Designing a minibinder against YciH

The surface this binder covers is a helical face of its target, together with an adjoining loop and strand. The target is the stress response translation initiation inhibitor YciH from Gammaproteobacteria, and the binder is a helical protein of 93 residues.

Target sequence: MKPSSPLARSLPVRVGRETKGRGGKGVTLVTGLPLAPAQLEELARRFKRRCGSGGTVRGNTIEIQGDHRDELVAELIALGYAAKRSGG

Starting design: DAAARAALEEAAEAFGYDVDEDYSDEDFAEALSIWIIARKIYQERMDEAEEELRKSGGEEETEELREYLEQLRENRRNMTLTMMAIIRRHAQQ

Computed backbone of the complex, before any changes:
């Protein structure tokens, strides 16, 4: 488990949730990743497999269907990132 | 003693935690939930690495796997120590 740089450790990856509509679980949003696009796509694939859900990369954000905030924070921590839930 | 404290602070910071912070009940519950999940993930990865070692007949790949497995064990140990420190401090509030 090795963060990429001291700055990466001082700027935690954020894992939040967006519930645009009603009744659904919305999407889980992972932001703040210091990764190139190809690396983001690889990480998104890992997250989709972990959560058993669909998802996509949009800009520097990984979107995963459903509410998987705690699971994705734990996955990021296990990968060596400082990660934190954002929002409720 | 001082070295052990410094190592704990460094490990906690790597996980995004400050062992000297007075976390709210809500933030503490979140940390516990995440810790339980992270321990499960560490165990899954350790089990997978151990299975690969068991199936491996070659010596060259097994050394990398052994180093990876040792790193997982160390990371799990450090996270456990981090969470125990946070639990201990929260209990004093």
């Amino acid at each position: 488990m090795k963060p990429s740089s001291p700055l990466a450790r001082s700027l935690p990856v954020r894992v939040g949730r967006e519930t645009k509509g009603r009744g659904g679980k919305g999407v889980t949003l992972v932001t703040g990743l210091p990764l190139a696009p190809a690396q983001l796509e690889e990480l998104a694939r890992r997250f989709k497999r972990r959560c058993g859900s669909g998802g996509t990369v949009r800009g520097n954000t990984i979107e995963i269907q459903g509410d998987h905030r705690d699971e994705l924070v734990a996955e990021l921590i296990a990968l060596g990132y400082a990660a934190k839930r954002s929002g409720g | 003693d001082a070295a052990a404290r410094a190592a704990l602070e460094e490990a906690a910071e790597a996980f995004g935690y400050d062992v000297d912070e007075d976390y709210s009940d809500e933030d503490f519950a979140e940390a516990l939930s995440i810790w339980i999940i992270a321990r499960k993930i560490y165990q899954e990865r350790m089990d997978e690495a151990e299975e690969e070692l068991r199936k491996s007949g070659g010596e060259e790949e097994t050394e990398e796997l052994r180093e990876y497995l040792e790193q997982l064990r160390e990371n799990r140990r450090n996270m456990t120590l981090t969470m125990m420190a946070i639990i201990r401090r929260h209990a004093q509030q």

All structures and binding outcomes here are computed predictions, not measurements. Each mutant carries substitutions in the binder and is compared with the incumbent, the best design so far. The first incumbent is the starting design, which the calculation cannot place on the target with confidence.

What does S33N do in the binder's second helix? Predicted affinity stays about the same. Asparagine offers a longer polar side chain than serine, but neither version settles into a reliable position, so the starting design remains the incumbent.

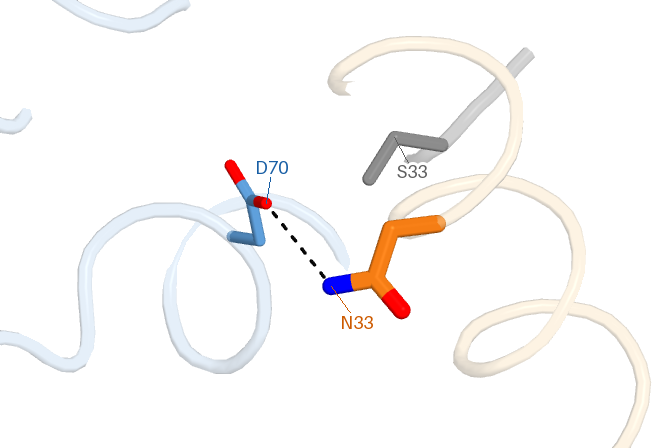
S33N near target Asp70, with the old side chain gray, the new one orange and target residues blue. These views use one predicted model apiece and draw its polar contacts as dashes; the discussion ignores those that don't recur across predictions.

How does S33N/R45L/M79L fare? Predicted affinity rises, and all three substitutions are carried forward. A defined complex emerges in which binder Asn33 hydrogen-bonds to target Asp70, Leu45 grazes target Arg46 and Ala78, and binder Leu79, in the third helix, brushes target Ile77. Removing a positive charge near target Arg46 may help. S33N was insufficient alone, but the shares of the three cannot be separated.

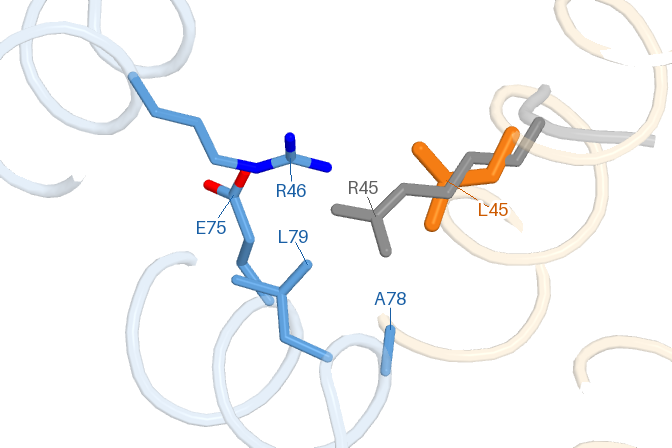
R45L with target Arg46, Glu75, Ala78 and Leu79.

What follows from I37Q/I41D in the second helix? Predicted affinity falls sharply. Binder Ile37 rests against target Asp70, Glu71 and Ala74, and Ile41 against target Arg50, Ala74, Glu75 and Ala78. The mutant has no dependable placement, probably because polar groups cover the alanines poorly and aspartate brings negative charge toward the glutamates.

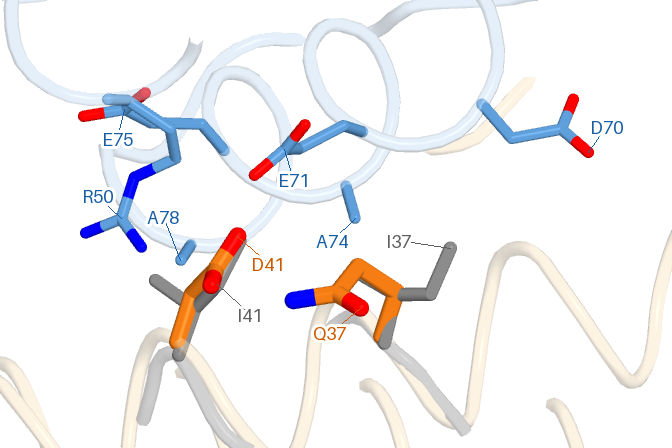
I37Q/I41D laid onto the earlier pose, with target Arg50, Asp70, Glu71, Ala74, Glu75 and Ala78.

What about Y17E, in the loop after the first helix? The calculation strongly disfavors it. Binder Tyr17 has no persistent target contact, so lost contacts do not explain why the complex becomes uncertain. The ring may support the binder's own structure in a way glutamate cannot.

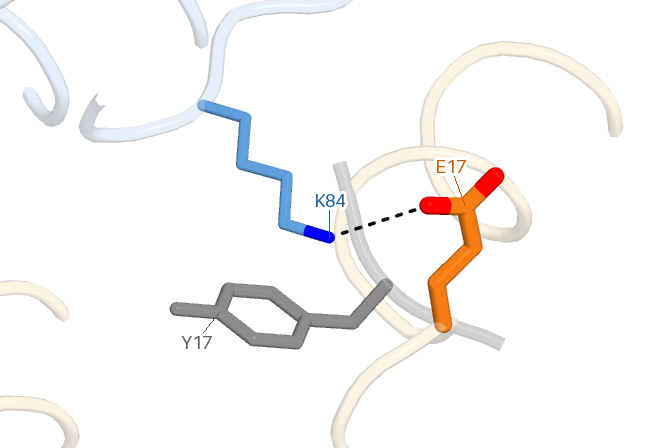
Y17E with target Lys84.

How is F15W received in the first helix? It is expected to hurt. Binder Phe15 lies against target Ile77, whereas the tryptophan mutant cannot be positioned reliably. The larger ring may not fit the same space.

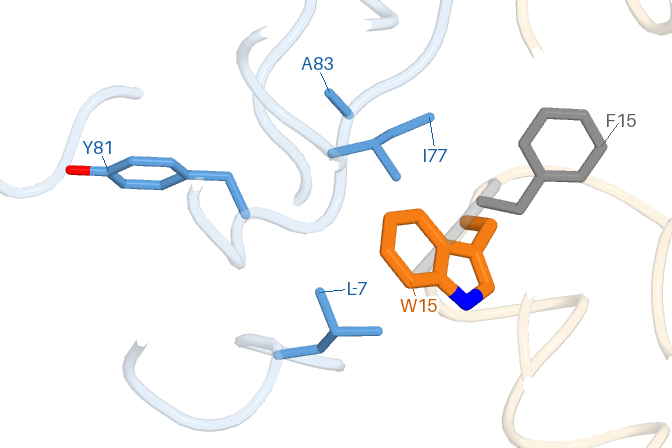
F15W with target Leu7, Ile77, Tyr81 and Ala83.

Where does A38Y/L45D lead? Predicted affinity drops steeply. Binder Ala38 sits against target Ala74, and Leu45 lightly meets target Arg46 and Ala78, but the mutant has no clear docking position. Tyrosine could crowd a close approach between helices, and aspartate could be a poor neighbor for Ala78.

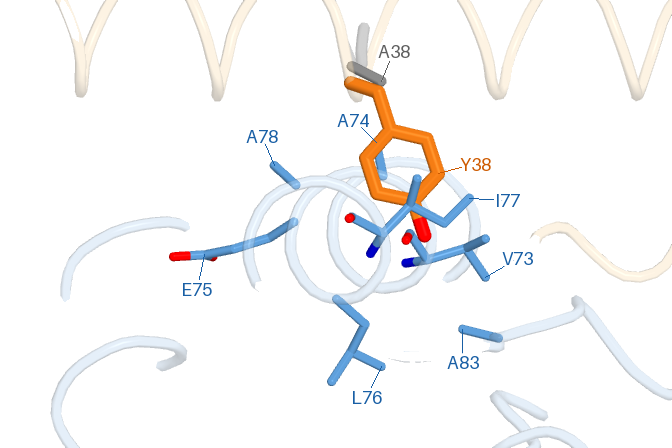
A38Y laid onto the earlier pose, with target residues Val73 through Ala78 and Ala83.

What is the effect of A14G in the first helix? The calculation favors it, and it joins the incumbent. Binder Ala14 only skims target Ile77, Tyr81, Ala82 and Ala83, while Gly14 forms a backbone-to-backbone hydrogen bond with target Ala82. Losing the methyl group plausibly lets the two main chains approach more closely.

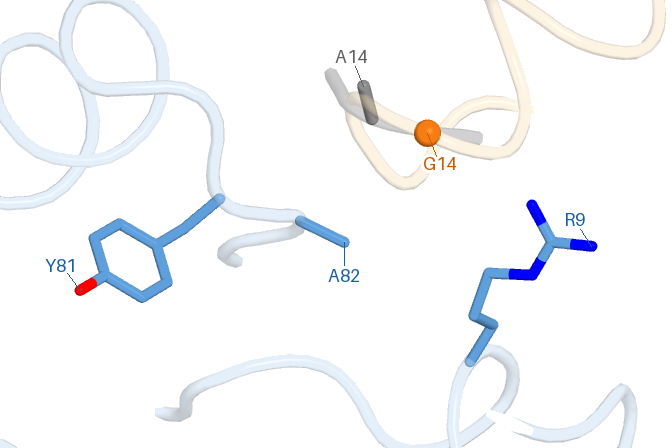
A14G with target Arg9, Tyr81 and Ala82.

How does E10L/I41T/N75Q compare? It is expected to hurt badly, and the binder's placement becomes uncertain. Binder Glu10 and Asn75 have only glancing contacts, with target Arg9 and Ala78 respectively. Ile41 packs broadly over the target helix, so the smaller, more polar threonine is a likely cause, though it is not tested alone.

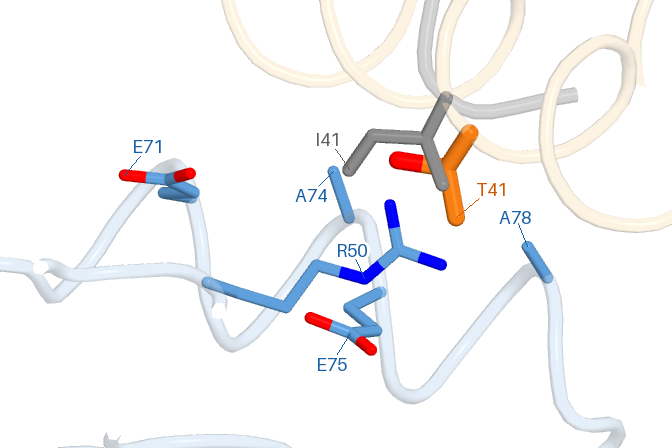
I41T with target Arg50, Glu71, Ala74, Glu75 and Ala78.

What comes of F15P/Y17N/E30I? Predicted affinity is far lower. Binder positions 15 and 17 lose their hold on target Ile77, which was only light for Tyr17, and Gly14 loses its bond to target Ala82. Ile30 still lies against target Arg85 but cannot form the salt bridge of Glu30. Proline may also distort the neighboring backbone.

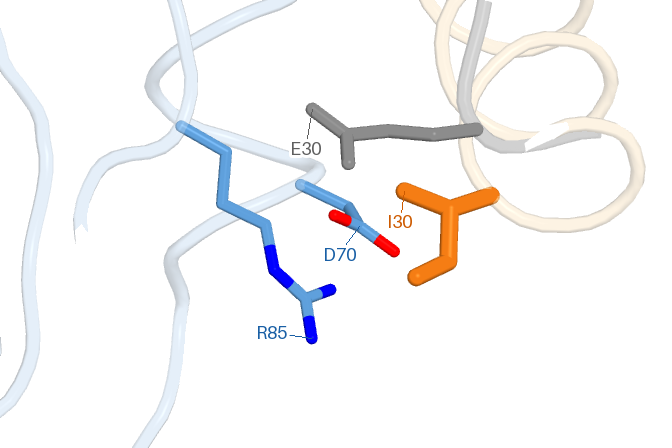
E30I with target Asp70 and Arg85.

What happens with F15M/L72S/L79V? The calculation disfavors it heavily and finds no trustworthy arrangement. In the incumbent, binder Phe15 and Leu79 both press on target Ile77, and Leu72 grazes target Ala78. All three replacements are smaller, which may thin the nonpolar cover over this patch.

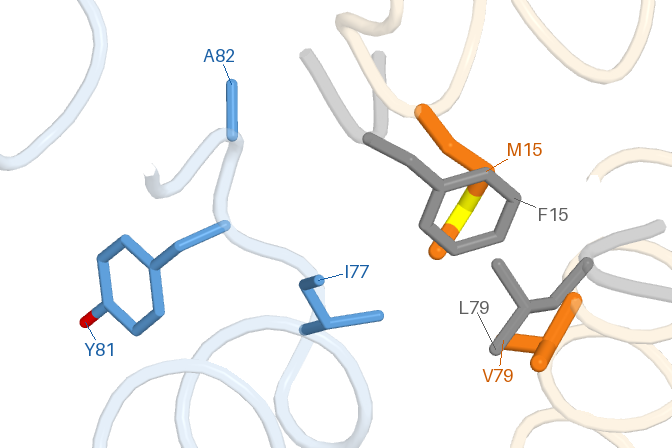
F15M/L79V laid onto the earlier pose, with target Ile77, Tyr81 and Ala82.

How does the second helix take D27E/E30Q? Predicted affinity rises, and both substitutions are kept. Binder position 27 has no lasting target contact either way. Gln30 gives up the salt bridge to target Arg85 but keeps the packing, and binder Leu45 now settles onto target Ala78. The salt bridge therefore appears dispensable, though neither substitution can be credited alone.

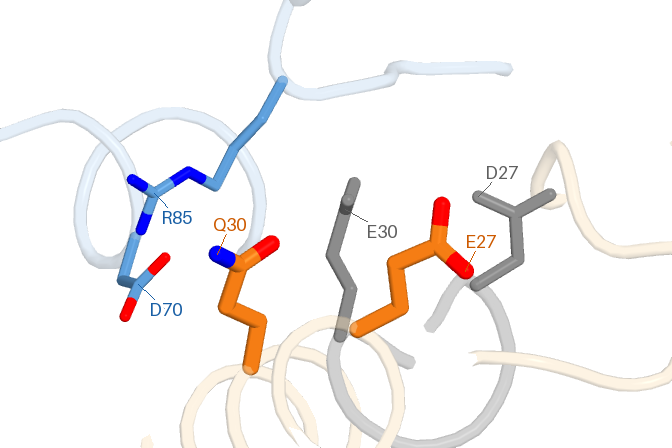
D27E/E30Q with target Asp70 and Arg85.

What does E13K/N33Y/A38W bring? Predicted affinity falls a long way, and no reliable complex remains. Binder Glu13 only brushes target Ala82, but Asn33 hydrogen-bonds to target Asp70 and Ala38 fits against target Ala74. As with A38Y, a large ring at position 38 may hold the helices apart, although both mutants carry other changes.

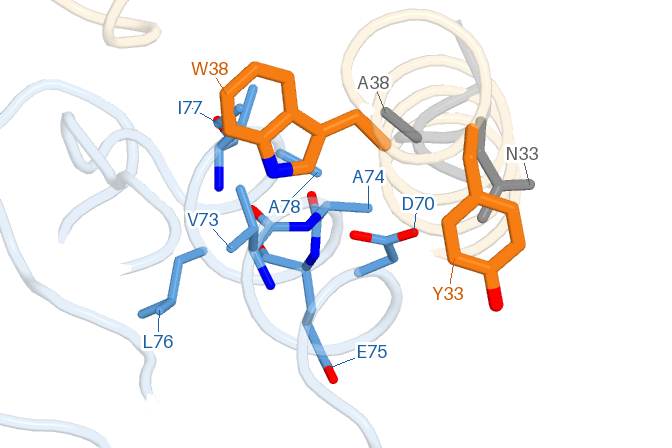
N33Y/A38W laid onto the earlier pose, with target Asp70 and Val73 through Ala78.

What is the result of A2E/E13R/Y17F? The set is expected to help and is carried forward. Binder position 2 stays out of steady contact, and Arg13 grazes target Ala82 as glutamate did. Phe17 packs against target Ile77, which tyrosine only skimmed, and binder Gln30 gains a hydrogen bond to target Arg85. A ring without a hydroxyl plausibly suits isoleucine better, but Y17F is not isolated.

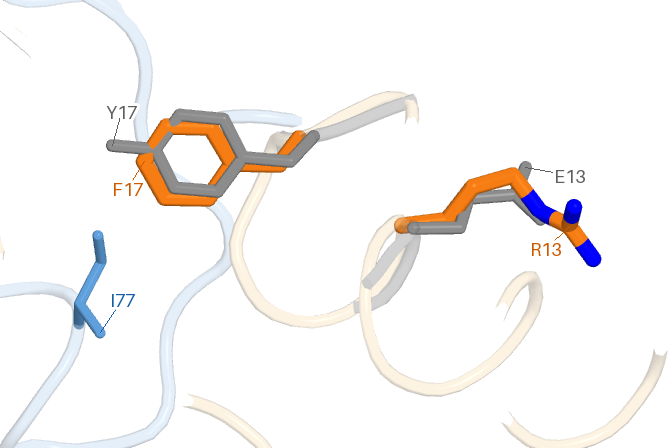
E13R/Y17F with target Ile77.

How does the loop respond to G16Y/F17Y? Predicted affinity plunges, and the docking becomes doubtful. Binder Gly16 lies lightly along target Ala82, Ala83 and Lys84, and Phe17 covers target Ile77. Earlier incumbents docked with Tyr17, so suspicion falls more on position 16, where a ring may obstruct the target strand or strain the loop.

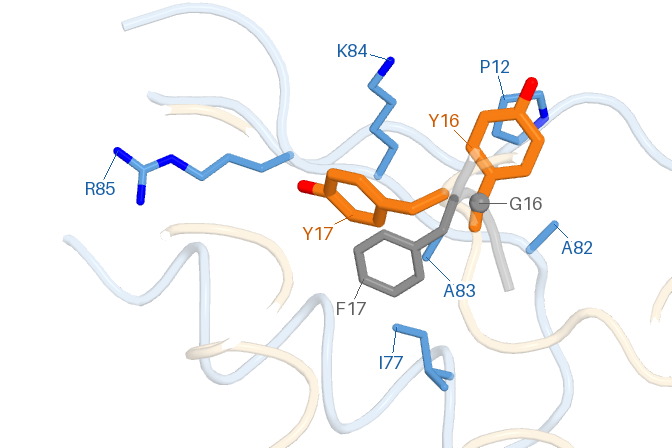
G16Y/F17Y with target Pro12, Ile77, Ala82, Ala83, Lys84 and Arg85.

What does E21Q do further along that loop? The calculation strongly disfavors it. Neither side chain makes steady contact with the target, although binder Gln30 loses its hydrogen bond to target Arg85. The contacts do not account for so large an effect.

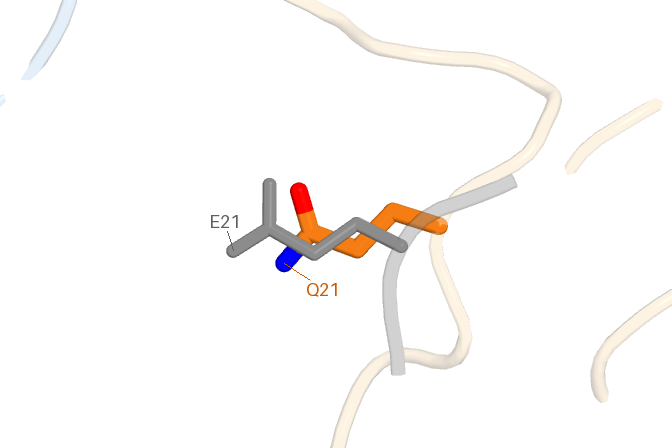
E21Q, with no target residue close enough to be drawn.

How does F15M fare alone? Predicted affinity falls. Like Phe15, binder Met15 packs on target Ile77 and forms a backbone hydrogen bond with target Ala83. The backbone of binder Gly16 gains a bond to target Lys84, while Gln30 loses its bond to target Arg85. Flexible methionine may fill the space less well than phenylalanine, whose fit tryptophan also seems unable to match.

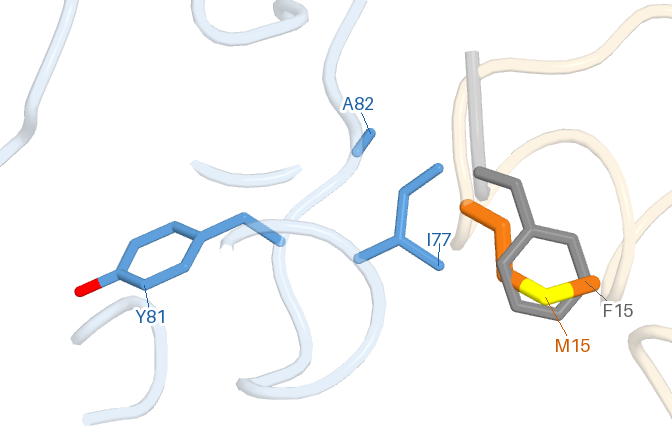
F15M with target Ile77, Tyr81 and Ala82.

What follows from I34N/Y42L/L45I in the second helix? It is expected to hurt greatly, leaving no well-defined complex. Binder Ile34 covers target Asp70, Val73 and Ala74, while Tyr42 and Leu45 meet target Ala78. Asparagine puts an amide on a largely nonpolar spot, and the other substitutions reshape the cover over Ala78, so any of them could contribute.

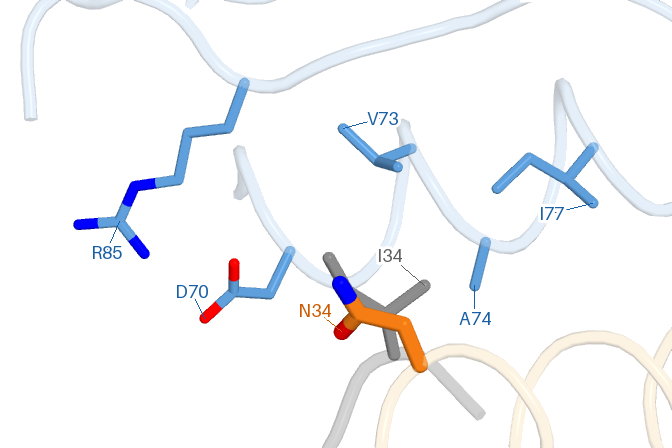
I34N with target Asp70, Val73, Ala74, Ile77 and Arg85.

What about G58D/T82V? Predicted affinity rises, and both enter the incumbent. Binder position 58 lies in a loop and position 82 in the third helix, and neither contacts the target steadily before or after. The interface offers no explanation, though an effect on the binder's own fold is possible.

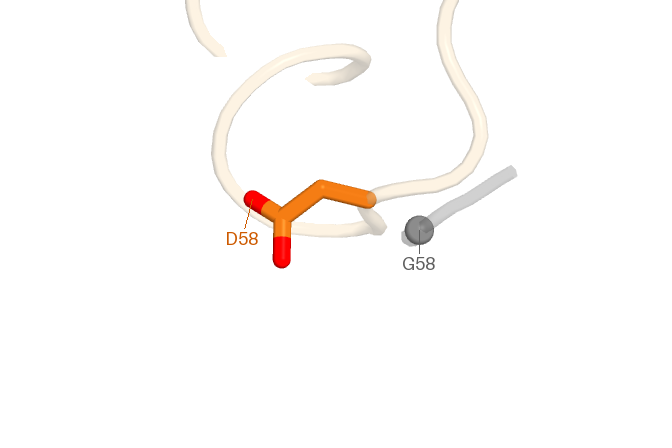
G58D, with no target residue close enough to be drawn.

How does F17W/Y42S compare? The calculation disfavors it by a wide margin. Binder Trp17 loses the packing of Phe17 on target Ile77, and Ser42 only grazes target Ala78, which tyrosine covered. Binder Phe15 also loses its backbone bond to target Ala83, and Ile37 its contact with target Asp70. Binder Glu48 gains a salt bridge to target Arg46, and Asn75 bonds to the backbone of target Ile77 and Ala78, but these polar gains apparently do not compensate.

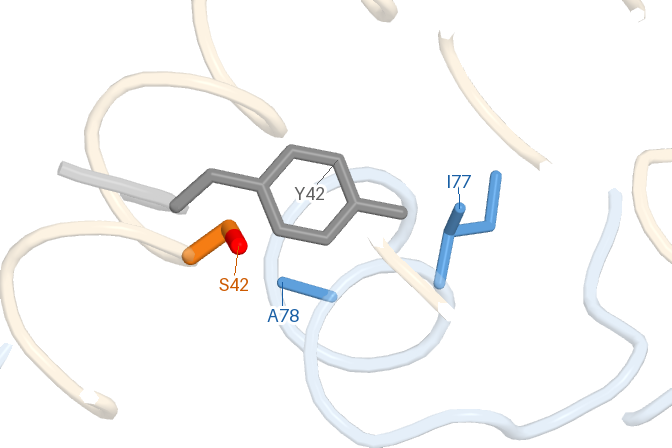
Y42S with target Ile77 and Ala78.

The best design overall is the incumbent formed by G58D/T82V. It differs from the start by A2E/E13R/A14G/Y17F/D27E/E30Q/S33N/R45L/G58D/M79L/T82V, has far higher predicted affinity, and forms a confidently modelled interface.

Final design: DEAARAALEEAARGFGFDVDEDYSDEEFAQALNIWIIARKIYQELMDEAEEELRKSGDEEETEELREYLEQLRENRRNLTLVMMAIIRRHAQQ

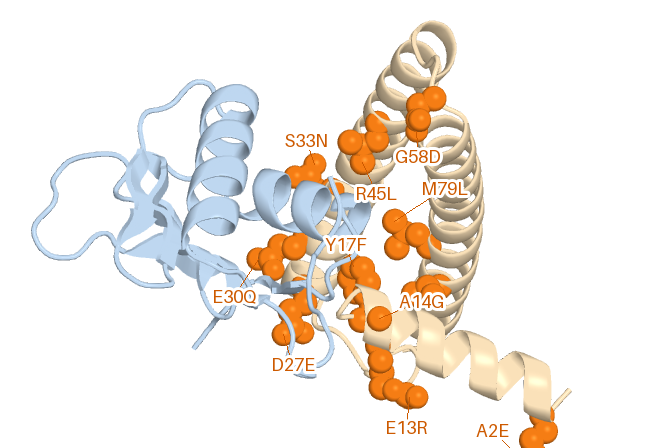
The final complex, with the target pale blue, the binder pale orange and side chains that differ from the start as orange spheres.

The predictions favor a close nonpolar cover over target Val73, Ala74, Ile77 and Ala78. The binder's second helix supplies isoleucines at 34, 37 and 41, a small alanine at 38, and Tyr42 and Leu45 over target Ala78. Phenylalanines at binder positions 15 and 17 meet target Ile77. Beside them, Gly14 and Phe15 bond through their backbones to target Ala82 and Ala83, and glycine is retained at 16. Polar partners line the rim, with binder Gln30 at target Arg85, Asn33 at target Asp70, and Glu44 in a salt bridge with target Arg50.

The calculation disfavors tryptophan or methionine at binder position 15, glutamate at 17, and glutamine in place of Glu21 despite its lack of steady contact. Combined mutants also argue, less directly, against large rings at 16 and 38, tryptophan at 17, and polar replacements at 34, 37, 41, 42 and 45.